# Antibody recognition of a carboxymuconolactone decarboxylase-like protein

The target was a carboxymuconolactone decarboxylase-like domain-containing protein.

Target sequence: MSDIVKEFNDYRAKMNDKILADNNKIVKRIFNLDTNAFQAGALDKKTKELLGLVASTVLRCDDCVKYHLEASYNEGITKEEISEALGIATLVGGTIVIPHLRRAHEYWDAIEHHNSQG

Starting Fv, with heavy chain (HC) and light chain (LC) each numbered sequentially: VH: EVQLVQSGAEVKEPGSSVKVSCKASGGSFSDYAFSWVRQAPGQGLEWMGVIIVIYGVPNYAQKFQGRVTITADESTTTVYMELSSLRSDDTALYYCARLYETDDDDNPGNLFFDPWGQGTLVTVSS VL: AIRMTQSPSSLSASVGDRVTITCRASQSILFFVNWYQQKPGKAPKVLIYGADILESGVPSRFSGSGSGTDFTLTISRLQPEDFATYYCQQTKDRPYSFGGGTKVEIK

Folding the sequences together gives this model.
Amino acid sequence: MSDIVKEFNDYRAKMNDKILADNNKIVKRIFNLDTNAFQAGALDKKTKELLGLVASTVLRCDDCVKYHLEASYNEGITKEEISEALGIATLVGGTIVIPHLRRAHEYWDAIEHHNSQG
Amino acid sequence: EVQLVQSGAEVKEPGSSVKVSCKASGGSFSDYAFSWVRQAPGQGLEWMGVIIVIYGVPNYAQKFQGRVTITADESTTTVYMELSSLRSDDTALYYCARLYETDDDDNPGNLFFDPWGQGTLVTVSS
Amino acid sequence: AIRMTQSPSSLSASVGDRVTITCRASQSILFFVNWYQQKPGKAPKVLIYGADILESGVPSRFSGSGSGTDFTLTISRLQPEDFATYYCQQTKDRPYSFGGGTKVEIK
């Protein structure tokens, strides 16, 4: 079984370097905003990552969901907390979210497996 | 122009606490975030934590979680760092610094520390 | 936490030499790297932010480069006043960790 977490992280890192090497000012500003927005402020980092997860799931951005799932795992967010957050996203987005919900659960299991090996 | 002036050097016993002050002058204090960074003798810089003044919410490096408290007092424009359960390896020069976010047209949103206070030497006798 | 590995830990060079200091991050930090100069008895002073942007008032002999995990500070023509210790710092994620420092000694 391939390590889909490693594959995604390697791809994301490689392609982020490529798009930032373009020196596109709009793109760099979005990365600055993204990095700054997800630091703890009035809301802690755990809460912000769950907000990103829910929003990404409603928008059906599978790569965004993968990112926020791993960021949530790294913040100590539990499977139970993830399931509840994904439930809210599914309620808000309706049945069109369900295919993305299936992929989200698959990726969470992959994250747990990936981290149990090291 | 923002300036940071810290309280004077302290000598402490193991197991005690120290509270270092950092008085900010100039600018708009409640718009800023402040960090504490320490430097053991002959060693490098170690980030301890940050406080965002308007939110009053500190965030600490895990190494110091449970021992450090960072607070801000808007009425005196002063940031504080208190470190408890002191050990000899807490002997260091403690800096406060403003976490500055750039707002220039070409390169907005970048973070760095500017300015820094002069540092406060805390010596923990063994 | 993101670890910043800085090398070398010290170096000696002559006035006019080109000096290169490197920093490696334990994971991608995109371009979120700062470089500071610290002279003995003084607080650090920012030289470069965002990997390659020179702060106002910093001499043009200082330059930064790199992205992802590997970053470089270069001093193109070392001057006597450049005797100092240099630190990289990442601001991608808290804790905003520093490299171990590079002490530059002028021969």

All structures were computed, and the effect of each mutation was judged from the predicted interface rather than measured.

## CDR-H2 and the target loop

With HC Y55N, predicted affinity fell relative to the starting design, which served as the template. HC Tyr55 had rested against target Gly41 and Ala42, small loop residues that suit a flat ring. The asparagine mutant could not be placed reliably on the target, so its contacts were unknown.

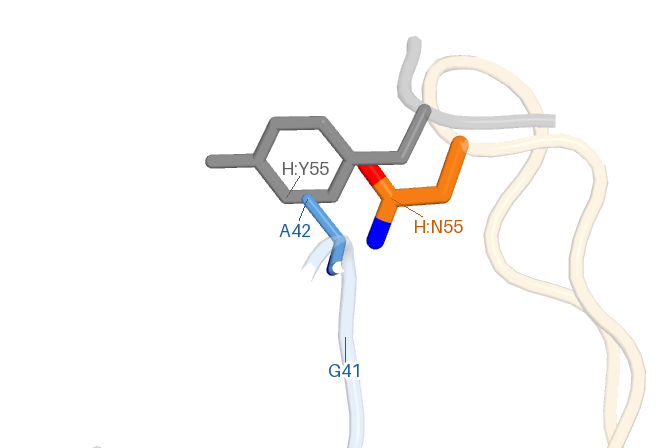
HC Y55N beside target Gly41 and Ala42, with the old side chain gray, the new one orange and target residues blue. These views use one predicted model apiece and draw its polar contacts as dashes; a bond that most other predictions lack is treated as absent in the text.

HC V57S left predicted binding unchanged. Valine had only grazed target Gly41, whereas the serine hydrogen-bonded to its backbone. Such a bond may do little more than replace one made with water.

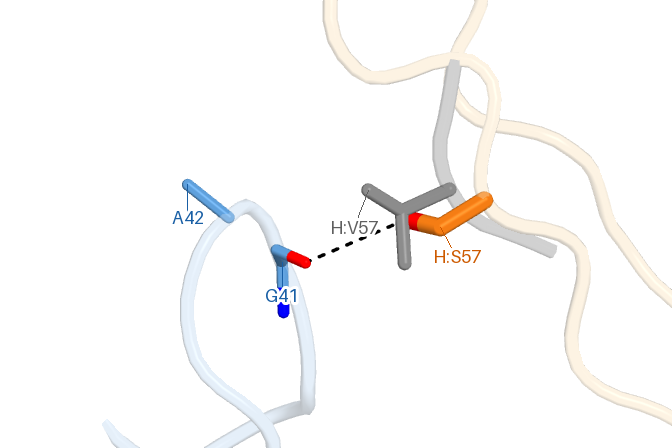
HC V57S near target Gly41 and Ala42.

HC V57I also scored level with the template. The larger side chain packed against target Ala42, but this nonpolar contact brought no more benefit than the polar one, and valine was retained.

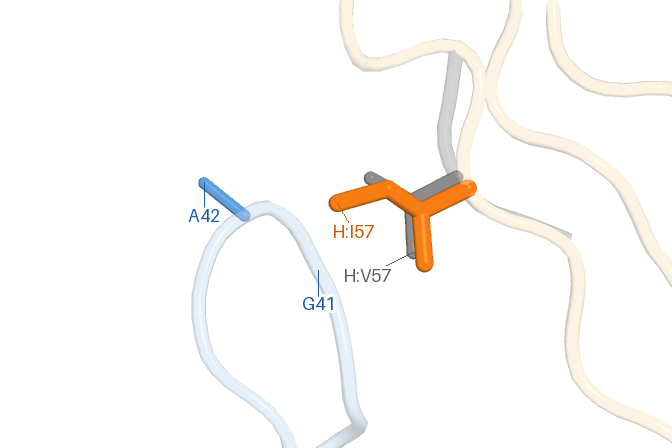
HC V57I near target Gly41 and Ala42.

## CDR-L1 and the helical face

The mutant LC F31P ranked far lower than the template. LC Phe31 had lain against target Leu20, Lys28, Phe31 and Asn32, a helical patch where even the lysine offers a hydrocarbon stem for packing. The mutant gave no dependable binding pose. Proline lacks the reach of phenylalanine and restricts the backbone, and either could have mattered.

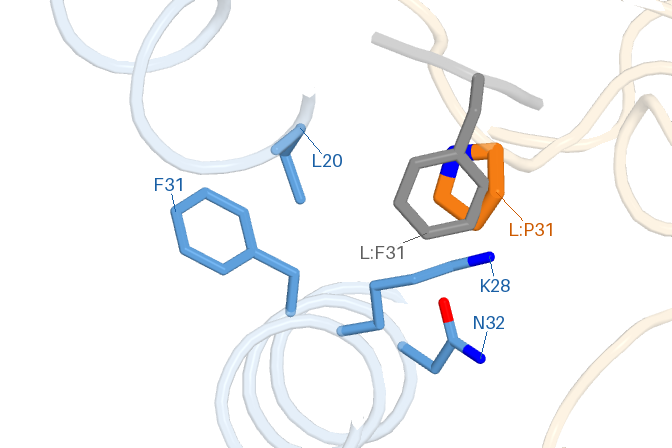
LC F31P with target Leu20, Lys28, Phe31 and Asn32.

Predicted affinity held steady with LC F32L. The phenylalanine had covered target Asn32 and Thr35, while leucine kept only Thr35, and neighbouring LC Phe31 lost its contact with target Phe31. These lost contacts appeared dispensable, but with nothing gained the template stayed the same.

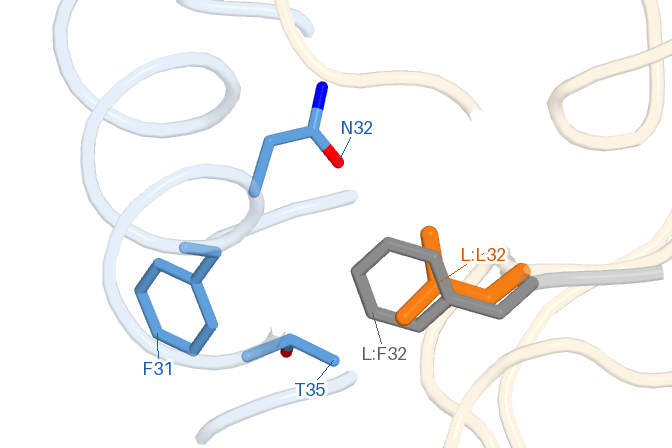
LC F32L with target Phe31, Asn32 and Thr35.

## Contacts of CDR-L3 and the heavy chain

LC D93N, in CDR-L3, made no appreciable difference to predicted binding. The aspartate had formed a salt bridge with target Lys45, and the neutral amide merely brushed that residue and target Gln39. The ion pair seemed to contribute little, as often happens when water competes for the charges.

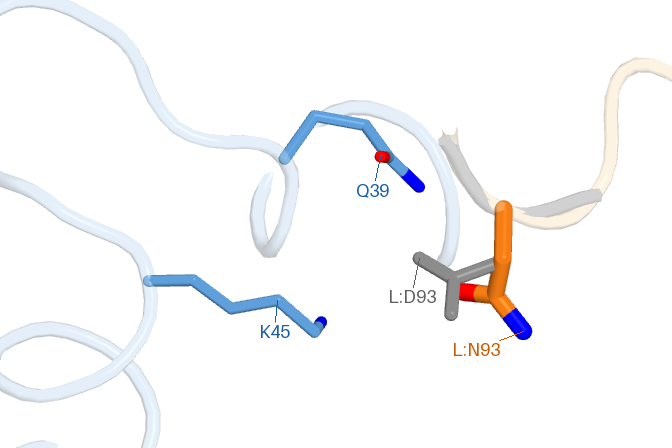
LC D93N near target Gln39 and Lys45.

The CDR-H3 mutant HC N110D ranked alongside the template. A marginal contact with target Asn32 became a hydrogen bond, but the cost of partly desolvating a carboxylate may have offset it. The mutation was not kept.

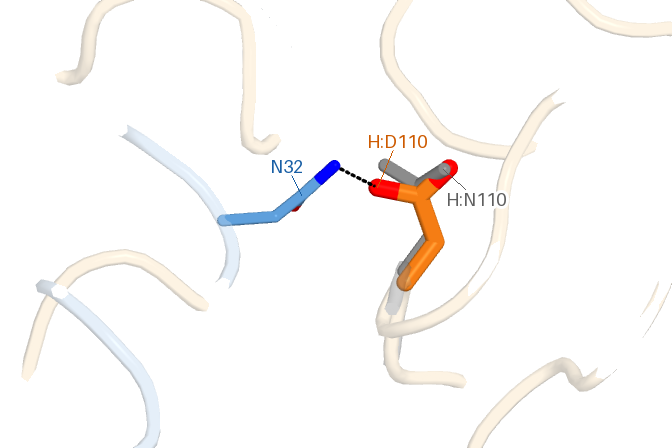
HC N110D beside target Asn32.

Back in CDR-H2, HC Y55P scored below the template. The tyrosine's packing on target Gly41 and Ala42 gave way to a complex too uncertain to interpret. Together with the asparagine result, this suggested that the ring helped to seat the starting design.

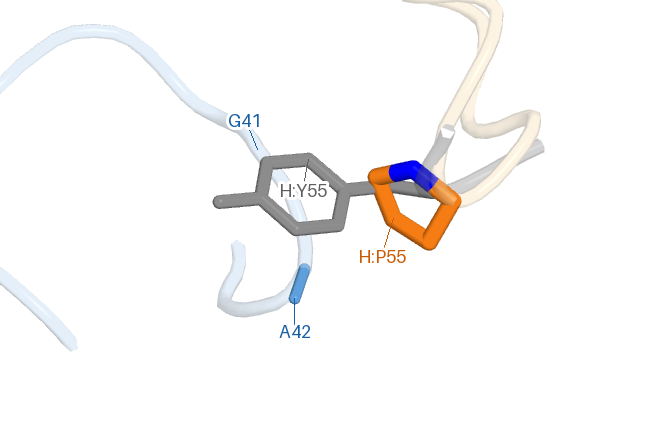
HC Y55P near target Gly41 and Ala42.

LC T91Q, in CDR-L3, left the modelled interface much as it was. Threonine and glutamine both made only glancing contact with target Thr35, so the longer polar side chain found no new partner.

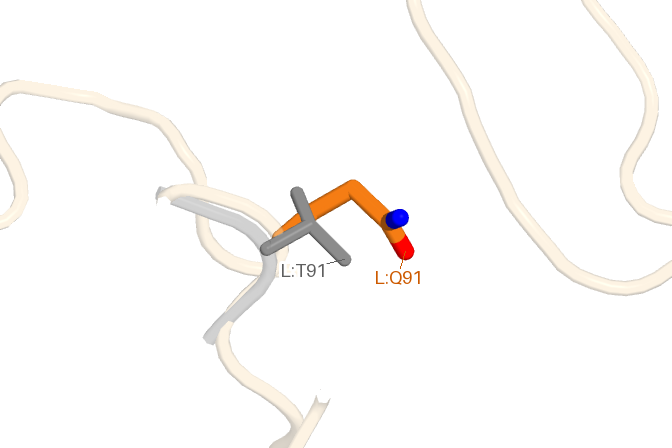
LC T91Q, with no target residue close enough to be drawn.

## CDR-L3 at the target loop

Predicted affinity fell sharply with LC R94K. The arginine had donated a hydrogen bond to the backbone of target Ala40, and the lysine mutant yielded no trustworthy pose. Keeping the positive charge was evidently insufficient, perhaps because lysine lacks the broad, flat end of arginine.

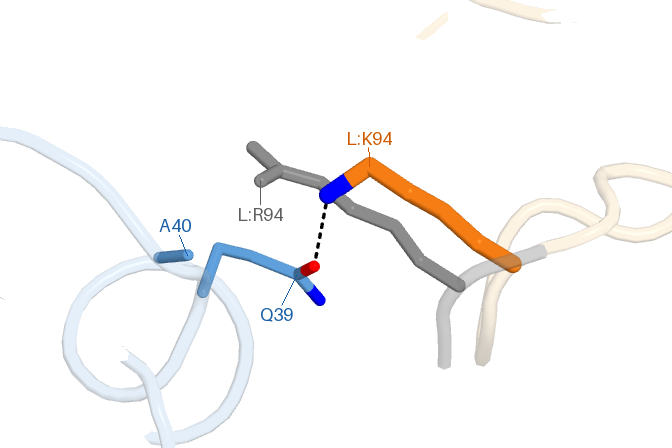
LC R94K near target Gln39 and Ala40.

With LC R94F the modelled interface improved, and this mutant became the template. Phenylalanine gave up the bond to target Ala40 and packed against target Gln39. That glutamine also exchanged partners, losing a hydrogen bond to the backbone of LC Lys92 and gaining one to LC Asp93. Since arginine and phenylalanine both present a plane and lysine does not, shape may have mattered more than charge.

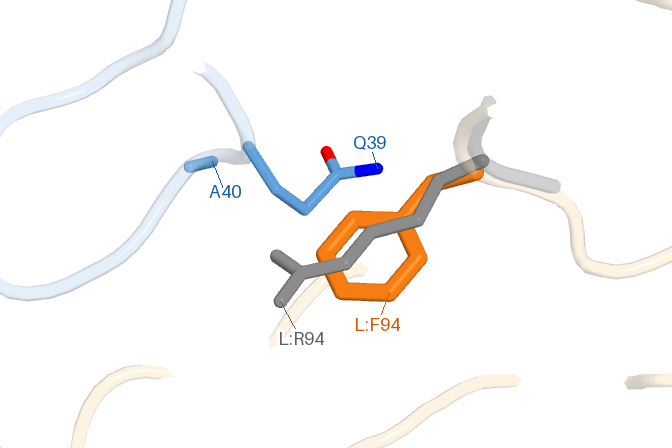
LC R94F near target Gln39 and Ala40.

## Side-chain size and polarity in CDR-L1

On the template carrying LC R94F, LC F31Q greatly reduced predicted binding. The ring that had spanned target Leu20, Lys28, Phe31 and Asn32 was gone, and no reliable pose emerged. Glutamine has length, but its polar tip was probably a poor match for this largely nonpolar patch.

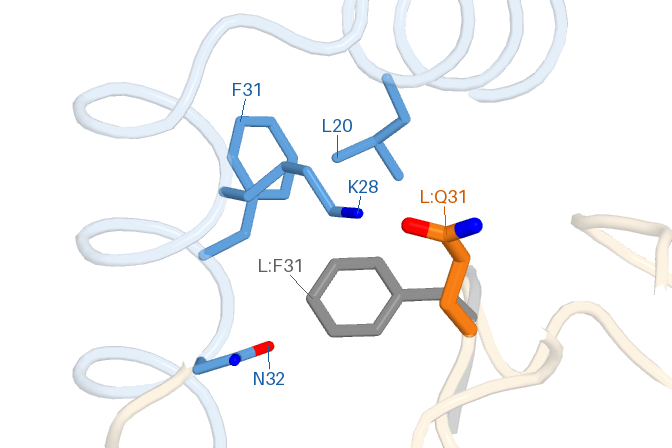
LC F31Q with target Leu20, Lys28, Phe31 and Asn32.

Predicted affinity rose with LC F32H, which was carried into the template. Histidine preserved the phenylalanine's packing on target Asn32 and Thr35 and added a hydrogen bond to Thr35. A ring with polar atoms seemed to suit these two polar residues, supplying a bond that neither phenylalanine nor leucine could make.

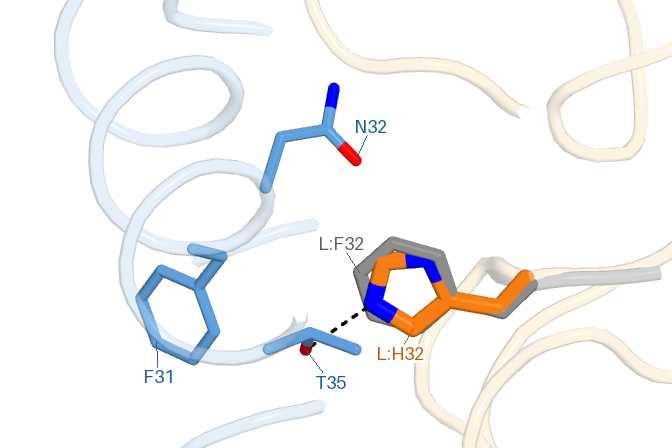
LC F32H with target Phe31, Asn32 and Thr35.

LC F31L scored about the same as this new template and was not adopted. Leucine still packed on target Leu20 and Lys28, though it no longer reached target Phe31 or Asn32. Aromaticity therefore appeared optional, provided that a nonpolar side chain covered the first pair.

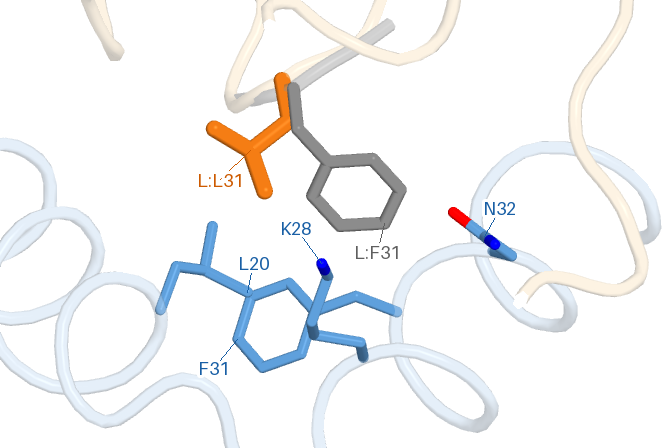
LC F31L with target Leu20, Lys28, Phe31 and Asn32.

The modelled interface deteriorated with LC F31V. Of the phenylalanine's partners, valine scarcely reached even target Leu20, and adjacent LC Leu30 lost its packing on target Asn16. Valine is one carbon shorter than leucine, so the position seemed to need reach as well as hydrophobicity.

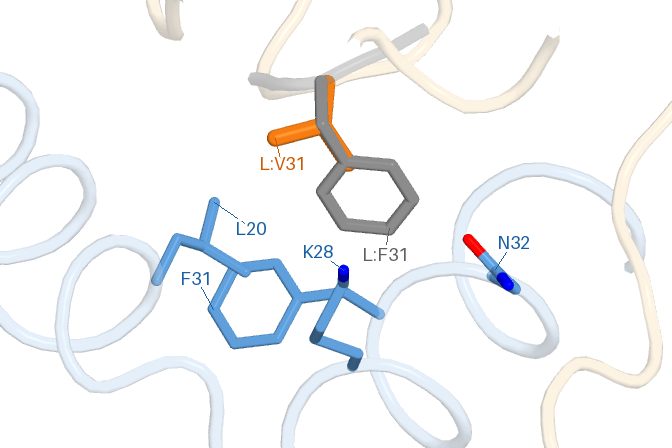
LC F31V with target Leu20, Lys28, Phe31 and Asn32.

## The flanks of the interface

When HC Y55N was tested on the template containing LC R94F+F32H, predicted binding was unchanged. In place of the tyrosine's packing on target Gly41 and Ala42, asparagine made only a faint contact with Ala42. The same mutation had been costly in the starting design, so the altered LC contacts may have made the complex less dependent on this ring. Tyrosine was kept.

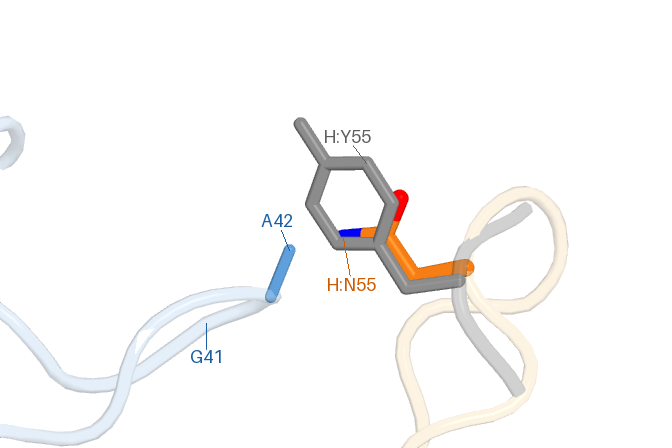
HC Y55N beside target Gly41 and Ala42.

LC S28Y, in CDR-L1, scored above the template and was adopted. Serine had made no consistent contact with the target. Tyrosine lay along the helix at target Ala13, Asn16 and Asp17, and hydrogen-bonded to both the backbone and the side chain of Asp17. Its long ring and terminal hydroxyl probably suited this mixed surface, which serine had been too short to use. Elsewhere, LC Phe94 gained packing on target Ala40, while LC Asp93 came close to the like-charged target Glu75.

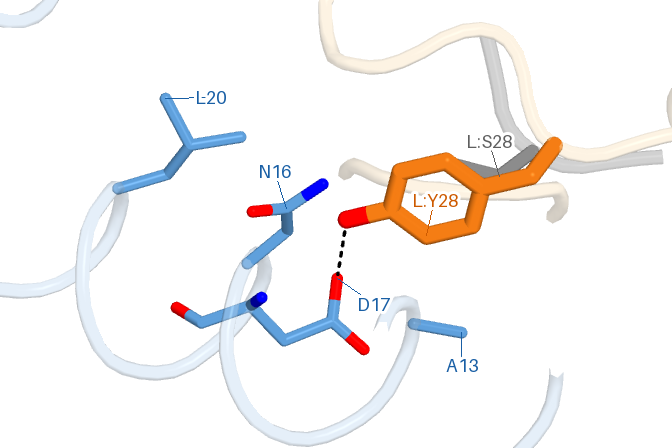
LC S28Y with target Ala13, Asn16, Asp17 and Leu20.

## What the target favored

The best design combined LC S28Y+F32H+R94F, ranked far higher than the starting Fv and had a confidently modelled interface.

Final sequence: VH: EVQLVQSGAEVKEPGSSVKVSCKASGGSFSDYAFSWVRQAPGQGLEWMGVIIVIYGVPNYAQKFQGRVTITADESTTTVYMELSSLRSDDTALYYCARLYETDDDDNPGNLFFDPWGQGTLVTVSS VL: AIRMTQSPSSLSASVGDRVTITCRASQYILFHVNWYQQKPGKAPKVLIYGADILESGVPSRFSGSGSGTDFTLTISRLQPEDFATYYCQQTKDFPYSFGGGTKVEIK

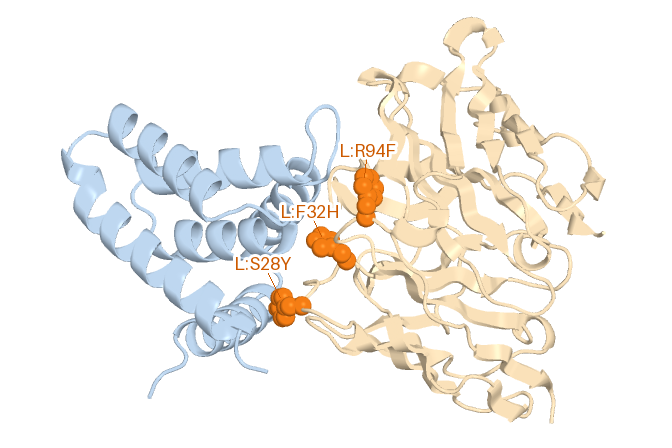
The whole final complex, with the target pale blue, the binder pale orange and side chains that differ from the start as orange spheres.

Several contacts in this model were never probed by mutation. In CDR-H3, HC Asp106 formed a salt bridge with target Lys25, while HC Asp105, Pro108 and Gly109 made backbone hydrogen bonds with target Arg29, Asn32 and Asn36, respectively. LC Leu30 packed on target Asn16, Leu20 and Phe31, and the framework residue LC Ser67 hydrogen-bonded to target Asp17.

The predictions favored a sizeable nonpolar side chain at LC position 31, either phenylalanine or leucine, to cover target Leu20 and Lys28. Around it they preferred rings that could both pack and hydrogen-bond: LC Tyr28 against target Asp17 and LC His32 against target Thr35. At the target loop they favored LC Phe94 on Gln39 and Ala40, with HC Tyr55 the safer choice over Gly41 and Ala42, although its value depended on the template. Changes at HC positions 57 and 110 and LC positions 91 and 93 made little difference, even when a hydrogen bond was added or a salt bridge removed. The substitutions to avoid, by these predictions, were proline, glutamine or valine at LC position 31, lysine at LC position 94, and proline or asparagine at HC position 55 when paired with the original light chain.